Scientist: How does a small binder grip a site where greasy side chains sit among acids and bases? Burying the first pays, but stripping water from the second costs. The target is Legionella VirK, possibly just one domain: MLKKIIFPVLALFPLAIQAAELKTFPEVAQAVSAGKDLVFVVSLQDCDASLGNIRVSVKPNALMLIADKRVTASDRHFTLDEPGYSGTAVYDYAKFNINADGSAELHMTIMDAKDYHPFSSRKINCELAKGMKVFSLS

The starting minibinder is: MTLEEFKEKYKDREFVQAISQKDLNGDTFFLALDKDGDVFVFDKDGNEQYSRHAAFSFIISLPQ

In silico complex, binder last:
Amino acid sequence: MLKKIIFPVLALFPLAIQAAELKTFPEVAQAVSAGKDLVFVVSLQDCDASLGNIRVSVKPNALMLIADKRVTASDRHFTLDEPGYSGTAVYDYAKFNINADGSAELHMTIMDAKDYHPFSSRKINCELAKGMKVFSLS
Amino acid sequence: MTLEEFKEKYKDREFVQAISQKDLNGDTFFLALDKDGDVFVFDKDGNEQYSRHAAFSFIISLPQ
């Protein structure tokens, strides 16, 4: 007489890798010090209500922690097709600053790719975890 | 064309924001944002142009 052996199937649920929001300067500073990849998401309307409902998402290719008081991040994109500059080689340069008090800034510059002459620039003041959010990808 | 004429021409696109700017030659062009967050570029006559990275130009050009 054969007994039925029922093996419990242990379901292995894959752990979902999720971006974690870093809501405070110490969390952002720690992630930079740990060499983590960061994504900056700026909701412009939450920085300045007069700006449009536009969201900018950037994975900066350079990150610095300066004097345990400021995180800076930057990204630079080459283009020949910048509106208003067609046929001129430019860089779209974005610089992010996050200060220890939670204040934050986005500096945008369109610059000539040959000599870095700034054609146009803008500074947008934000706040960490409000208009400027930072996510760790790991 | 004027920004007002542009907005009337493209009223059916339901752009949520539109601005005019000058290119390096002093010619007018238009930038417009739709509800999906896409930015579109138009020449002085209101003809749509190819665009990449148009959001950067749009953001930098918004009134302060």

Colleague: Its second helix lies against the target's hydrophobic strand residues, including Ile54, Met108 and Ile110. Its own strands meet the target's loop at Pro83 and Gly84, and its tail reaches the target's Arg122. Every structure and outcome here is computed, with no experiment behind it.

Scientist: In the first round, does I60V gain or lose affinity?

Colleague: It gains predicted affinity and becomes the running best. In the binder's second helix, valine keeps isoleucine's contacts with the target's Met108, Ile110, Ser120 and Ser121, but releases Thr109 and Arg122. Two nearby hydrogen bonds also go, so perhaps the smaller side chain simply seats better.

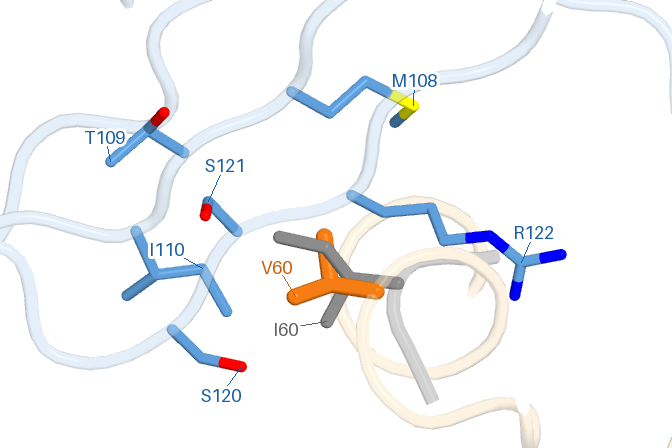
I60V beside the target's Met108, Ile110 and Arg122, with the old side chain gray, the new one orange and target residues blue. Only one of the repeated predictions is pictured each time, with dashes for its possible hydrogen bonds; the text goes by what most predictions agree on, which may be fewer bonds.

Scientist: How does H53K affect the favourability of binding?

Colleague: It falls sharply in the prediction. The binder's loop residue His53 hydrogen-bonds to the target's His77 and rests against His77 and Thr79. Lysine finds no stable partner, which suggests a long, flexible cation suits this polar patch poorly.

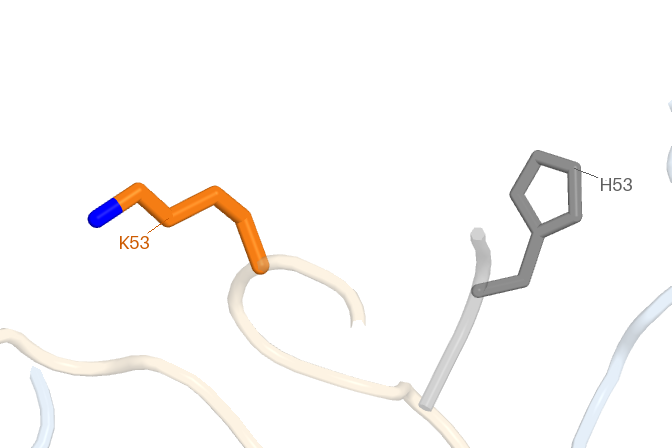
H53K, with the old binder laid onto the new pose and no target residue near enough to draw.

Scientist: Suppose F29M were present. Would the binder be poorer?

Colleague: Yes, it is predicted to be. From the binder's second strand, methionine touches the target's Pro83 and Gly84 just as phenylalanine does. A flat, rigid ring probably covers that loop better than a flexible chain.

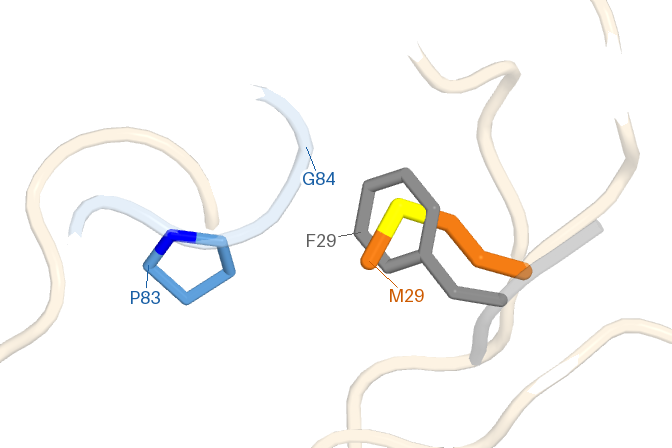
F29M beside the target's Pro83 and Gly84.

Scientist: Is P63A predicted to bind better?

Colleague: No, worse. Pro63 in the binder's tail makes a backbone hydrogen bond to the target's Arg122, which alanine only grazes. Proline's rigidity may hold the backbone in position.

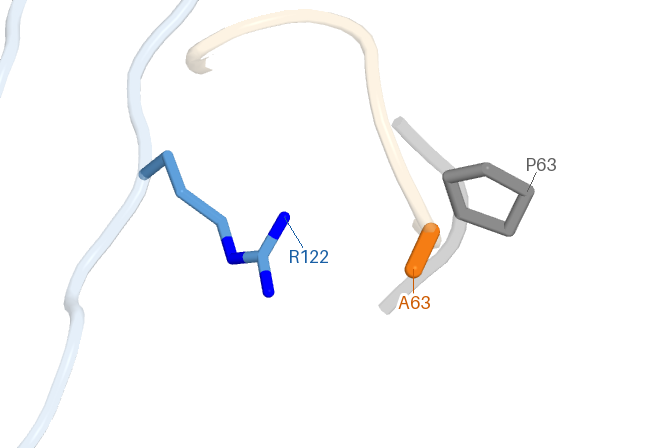
P63A beside the target's Arg122.

Scientist: Does L24K+V60L gain or lose affinity?

Colleague: It loses predicted affinity. In a binder loop, lysine keeps leucine's backbone hydrogen bond to the target's Gly84 and its contact with Tyr85. Leu60 adds a contact with the target's Arg122, while the binder's Phe56 loses Thr109 and Ile110. Crowding is plausible, but either mutation could be responsible.

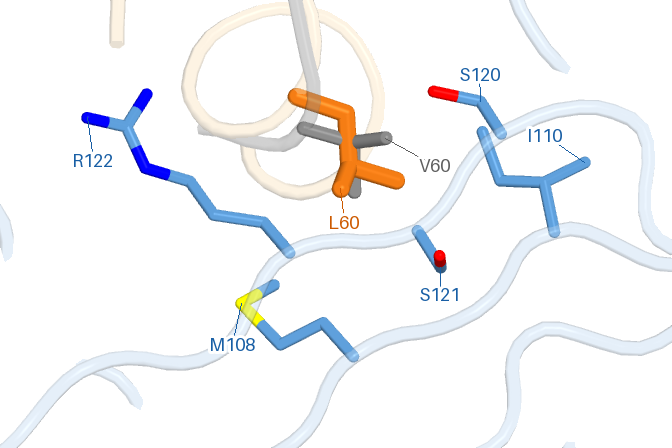
V60L beside the target's Met108, Ile110 and Arg122.

Scientist: What does F58Y+P63L do to the favourability of binding?

Colleague: It lowers the computed favourability. Tyr58 in the binder's helix meets the target's Ile54 as phenylalanine does, while Leu63 loses the backbone bond to Arg122. That echoes P63A, though the tyrosine's share is unknown.

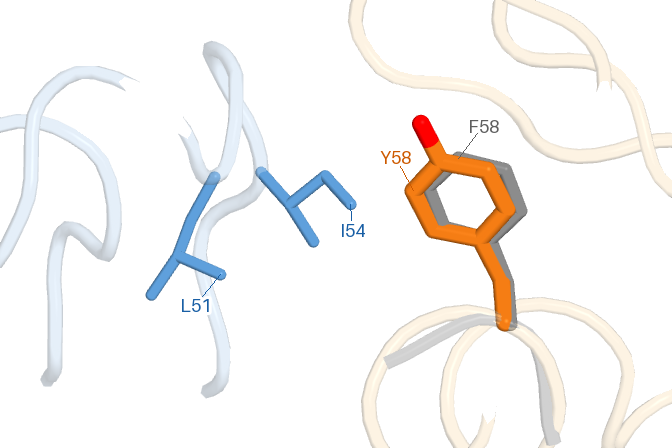
F58Y beside the target's Leu51 and Ile54.

Scientist: With Q64I, would the binder be poorer?

Colleague: Yes, in the prediction. The binder's last residue lies against the target's Arg122 as either glutamine or isoleucine, so the contacts don't explain the loss.

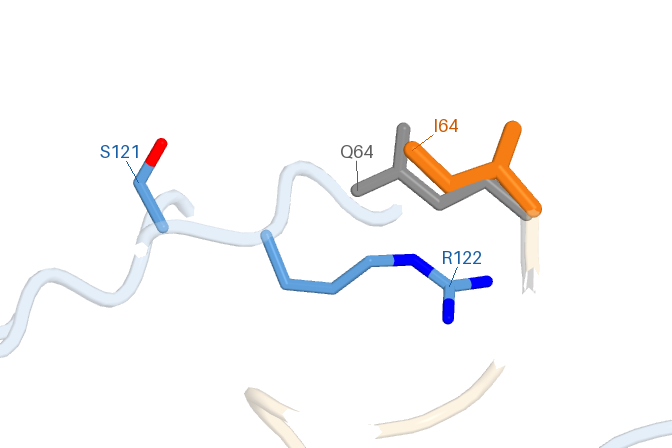
Q64I beside the target's Ser121 and Arg122.

Scientist: Is I59K predicted to be the better binder?

Colleague: No, far worse. Ile59 in the binder's helix nestles among the target's Leu44, Ile54 and Met108. With lysine, no reliable binding arrangement emerges, presumably because burying a charge among those side chains costs too much.

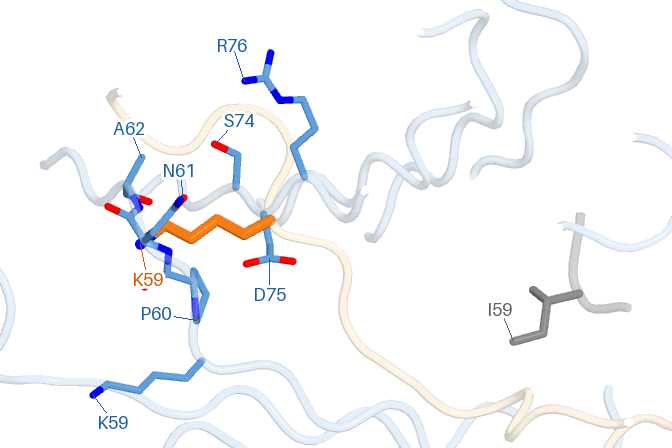
The I59K variant laid onto the earlier design's pose, with target residues including Pro60, Asp75 and Arg76.

Scientist: Does F56Y gain or lose affinity?

Colleague: It loses predicted affinity. The binder's helical Phe56 sits against the target's Asp92, Tyr93, Met108, Thr109 and Ile110. Tyrosine drops Thr109 and adds a backbone bond to Glu82, while the binder's His53 stops resting on His77 and Thr79. Accommodating the hydroxyl may disturb the neighbourhood.

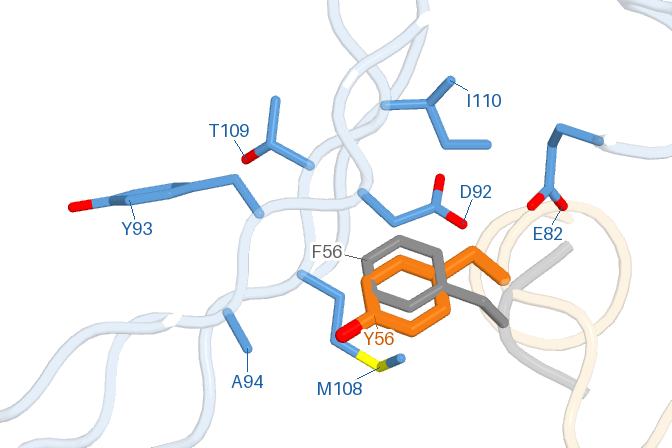
F56Y among the target's Glu82, Asp92, Tyr93, Met108 and Ile110.

Scientist: How is the favourability of binding affected by A54G?

Colleague: The predicted drop is large. The binder's Ala54 only brushes the target's Pro83, and glycine makes no lasting contact. Neighbouring His53 also loses its packing. Glycine may loosen the start of the helix, which would matter more than the missing methyl contact.

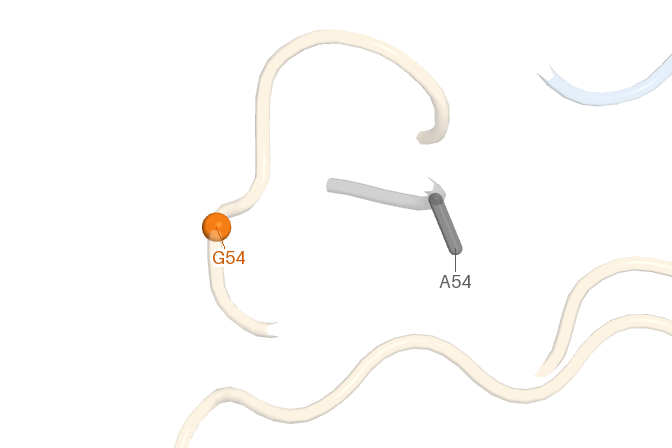
A54G, with the old binder laid onto the new pose and no target residue near enough to draw.

Scientist: Suppose Q64E were present. Would binding be poorer?

Colleague: Yes, much poorer in the model. Glutamate keeps the contact with the target's Arg122 and adds a salt bridge, but the binder's His53 and Phe56 lose packing elsewhere. An exposed ion pair often earns little, and this one may favour a shifted fit.

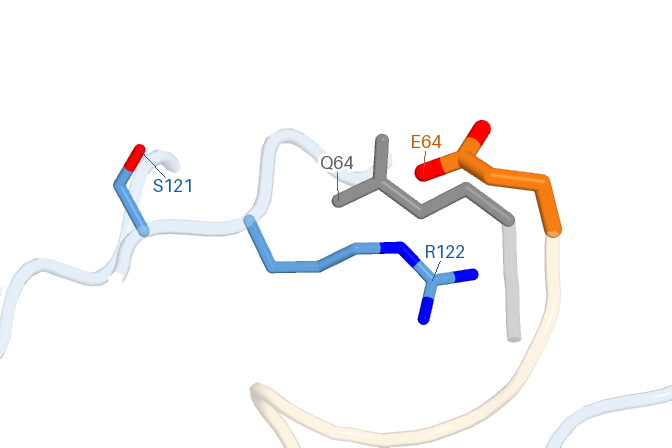
Q64E beside the target's Ser121 and Arg122.

Scientist: Is F56L predicted to bind better?

Colleague: No, far worse. The ring's broad contact around the target's Tyr93 and Met108 gives way to no dependable pose. Hydrophobicity alone seems insufficient here.

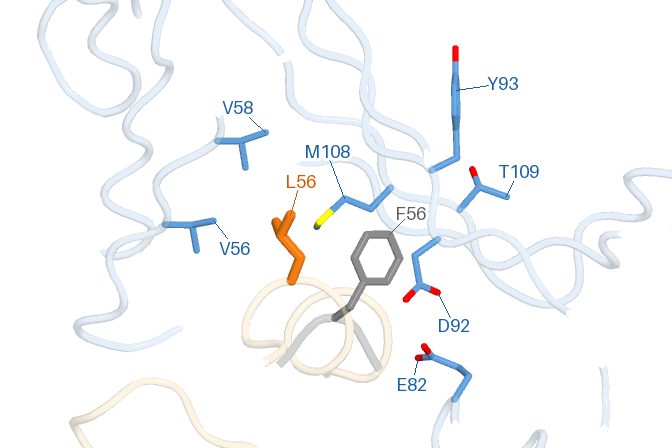
F56L with the target's Asp92, Tyr93 and Met108.

Scientist: Does S57A gain or lose affinity?

Colleague: It gains predicted affinity, and joins I60V in the running best. The binder's Ser57 hydrogen-bonds to the target's Glu82 and Pro83, whereas alanine only rests on Pro83. The binder's His53 also gains a bond to Asp92. Alanine favours helices, and serine's bonds may not repay the cost of shedding water.

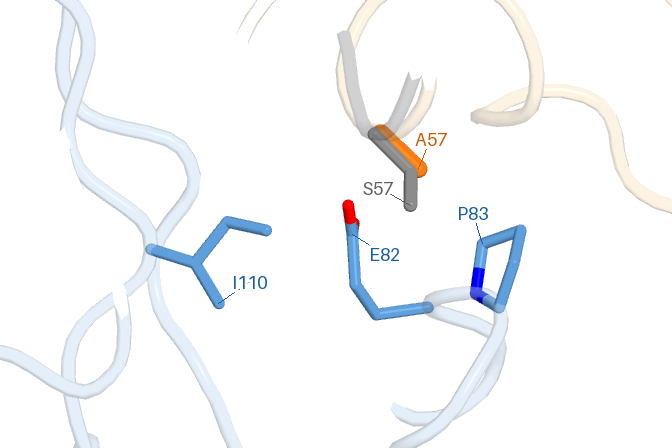
S57A beside the target's Glu82, Pro83 and Ile110.

Scientist: What happens to the favourability of binding with F29L?

Colleague: It is predicted to fall steeply. Leucine keeps the target's Pro83 but loses Gly84, and the binder's Ser51 lets go of Asp81 and Pro83. As with methionine, the likely deficit is the ring's flat face.

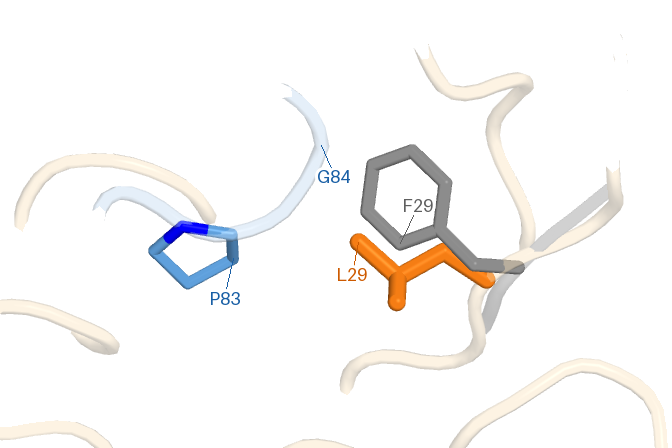
F29L beside the target's Pro83 and Gly84.

Scientist: Would F56V make the binder poorer?

Colleague: Yes, by prediction. Valine retains the target's Asp92, Met108 and Ile110, but loses Tyr93 and Thr109. Phenylalanine apparently fits best, although the contacts don't explain why leucine's penalty is larger than valine's.

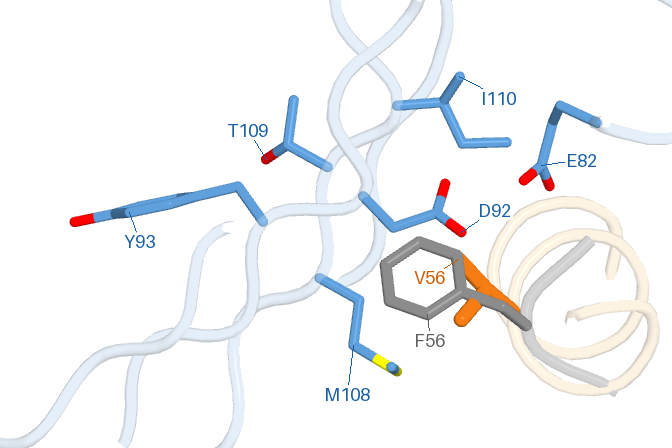
F56V among the target's Asp92, Tyr93, Met108 and Ile110.

Scientist: Is V41Y+H53D predicted to be the better binder?

Colleague: Yes, and both mutations enter the running best. Tyr41, on the binder's third strand, keeps valine's contact with the target's Pro83, which the binder's Leu31 now touches too. His53 bonds to the target's Thr79 and Asp92, while Asp53 bonds to His77 and Thr79, despite the like charges of Glu82 and Asp92 nearby. Fuller packing or better polar pairing could explain the gain, so neither mutation gets sole credit.

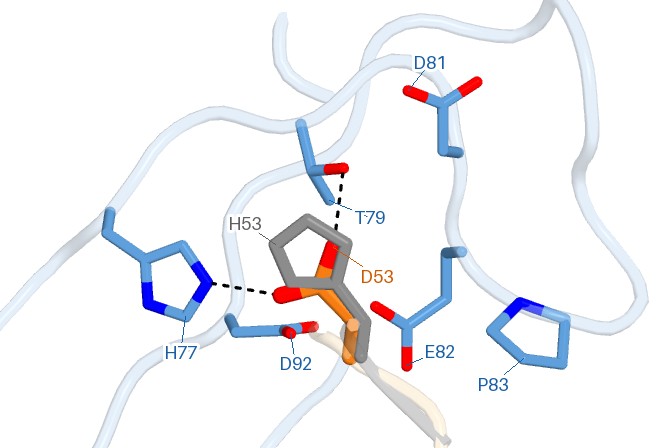
H53D among the target's His77, Thr79, Glu82 and Asp92.

Scientist: Does L31W+Q64D gain or lose affinity?

Colleague: It loses a great deal of predicted affinity. On the binder's second strand, tryptophan touches the target's Pro83 as leucine does, while Asp64 all but leaves Arg122. The bulky ring may crowd the loop, or the acid may hurt as glutamate does; the pair can't separate these.

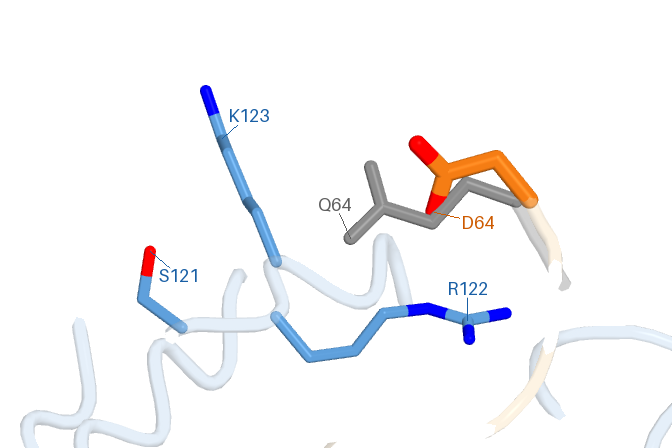
Q64D beside the target's Ser121, Arg122 and Lys123.

Scientist: How does D53Q+L62V affect the favourability of binding?

Colleague: The prediction is about unchanged, so the running best stands. Gln53 keeps the bond to the target's His77, trades the one to Thr79 for Asp92, and removes the like-charge pairing. In the binder's tail, Val62 preserves leucine's contact with the target's Leu51 and its backbone bond to Arg122. Unless the effects cancel, position 53 needs no negative charge.

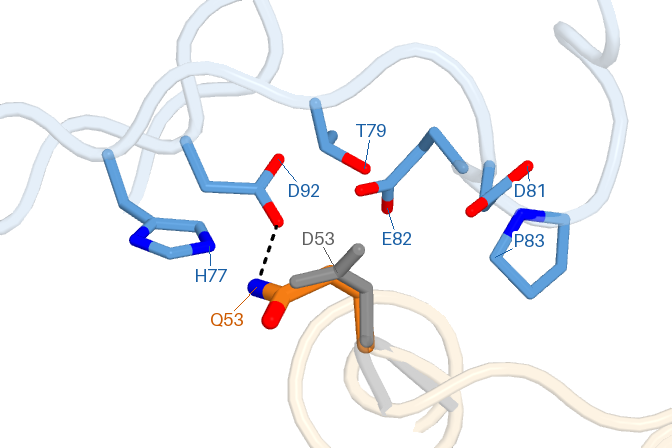
D53Q among the target's His77, Thr79, Glu82 and Asp92.

Scientist: Which design is best overall?

Colleague: The one carrying V41Y+H53D+S57A+I60V, which has a confidently modelled interface and is predicted to bind far better than the start: MTLEEFKEKYKDREFVQAISQKDLNGDTFFLALDKDGDVFYFDKDGNEQYSRDAAFAFIVSLPQ

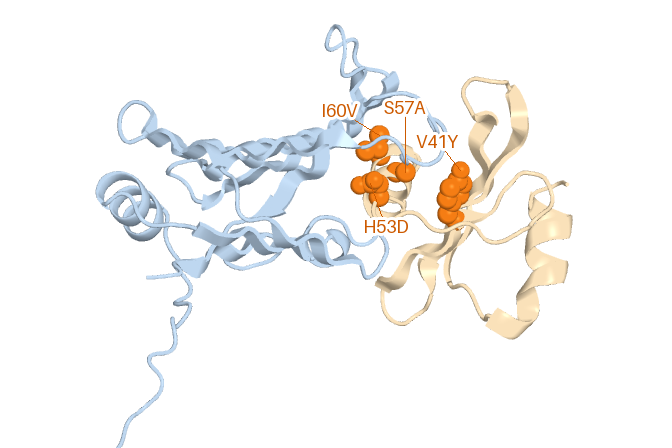
The final complex, with the target pale blue, the binder pale orange and side chains that differ from the start as orange spheres.

Scientist: So what does this target want from a binder?

Colleague: The predictions favour a closely fitted hydrophobic helix: Phe56 against the target's Tyr93 and Met108, Ile59 among Leu44, Ile54 and Met108, and compact Val60 by Ile110, with alanine at binder positions 54 and 57. The target's Pro83 loop is best covered by the binder's Phe29, supported by Leu31 and Tyr41. Binder position 53 suits a hydrogen-bonding partner for the target's His77, such as aspartate or glutamine, and the tail does best with Pro63 and Gln64 near Arg122.

They disfavour lysine at binder positions 53 and 59, glycine at 54, glutamate at 64, and every tested replacement for Phe29 or Phe56. Here an added salt bridge or hydrogen bond is no guarantee of better predicted binding, especially when the surrounding packing loosens.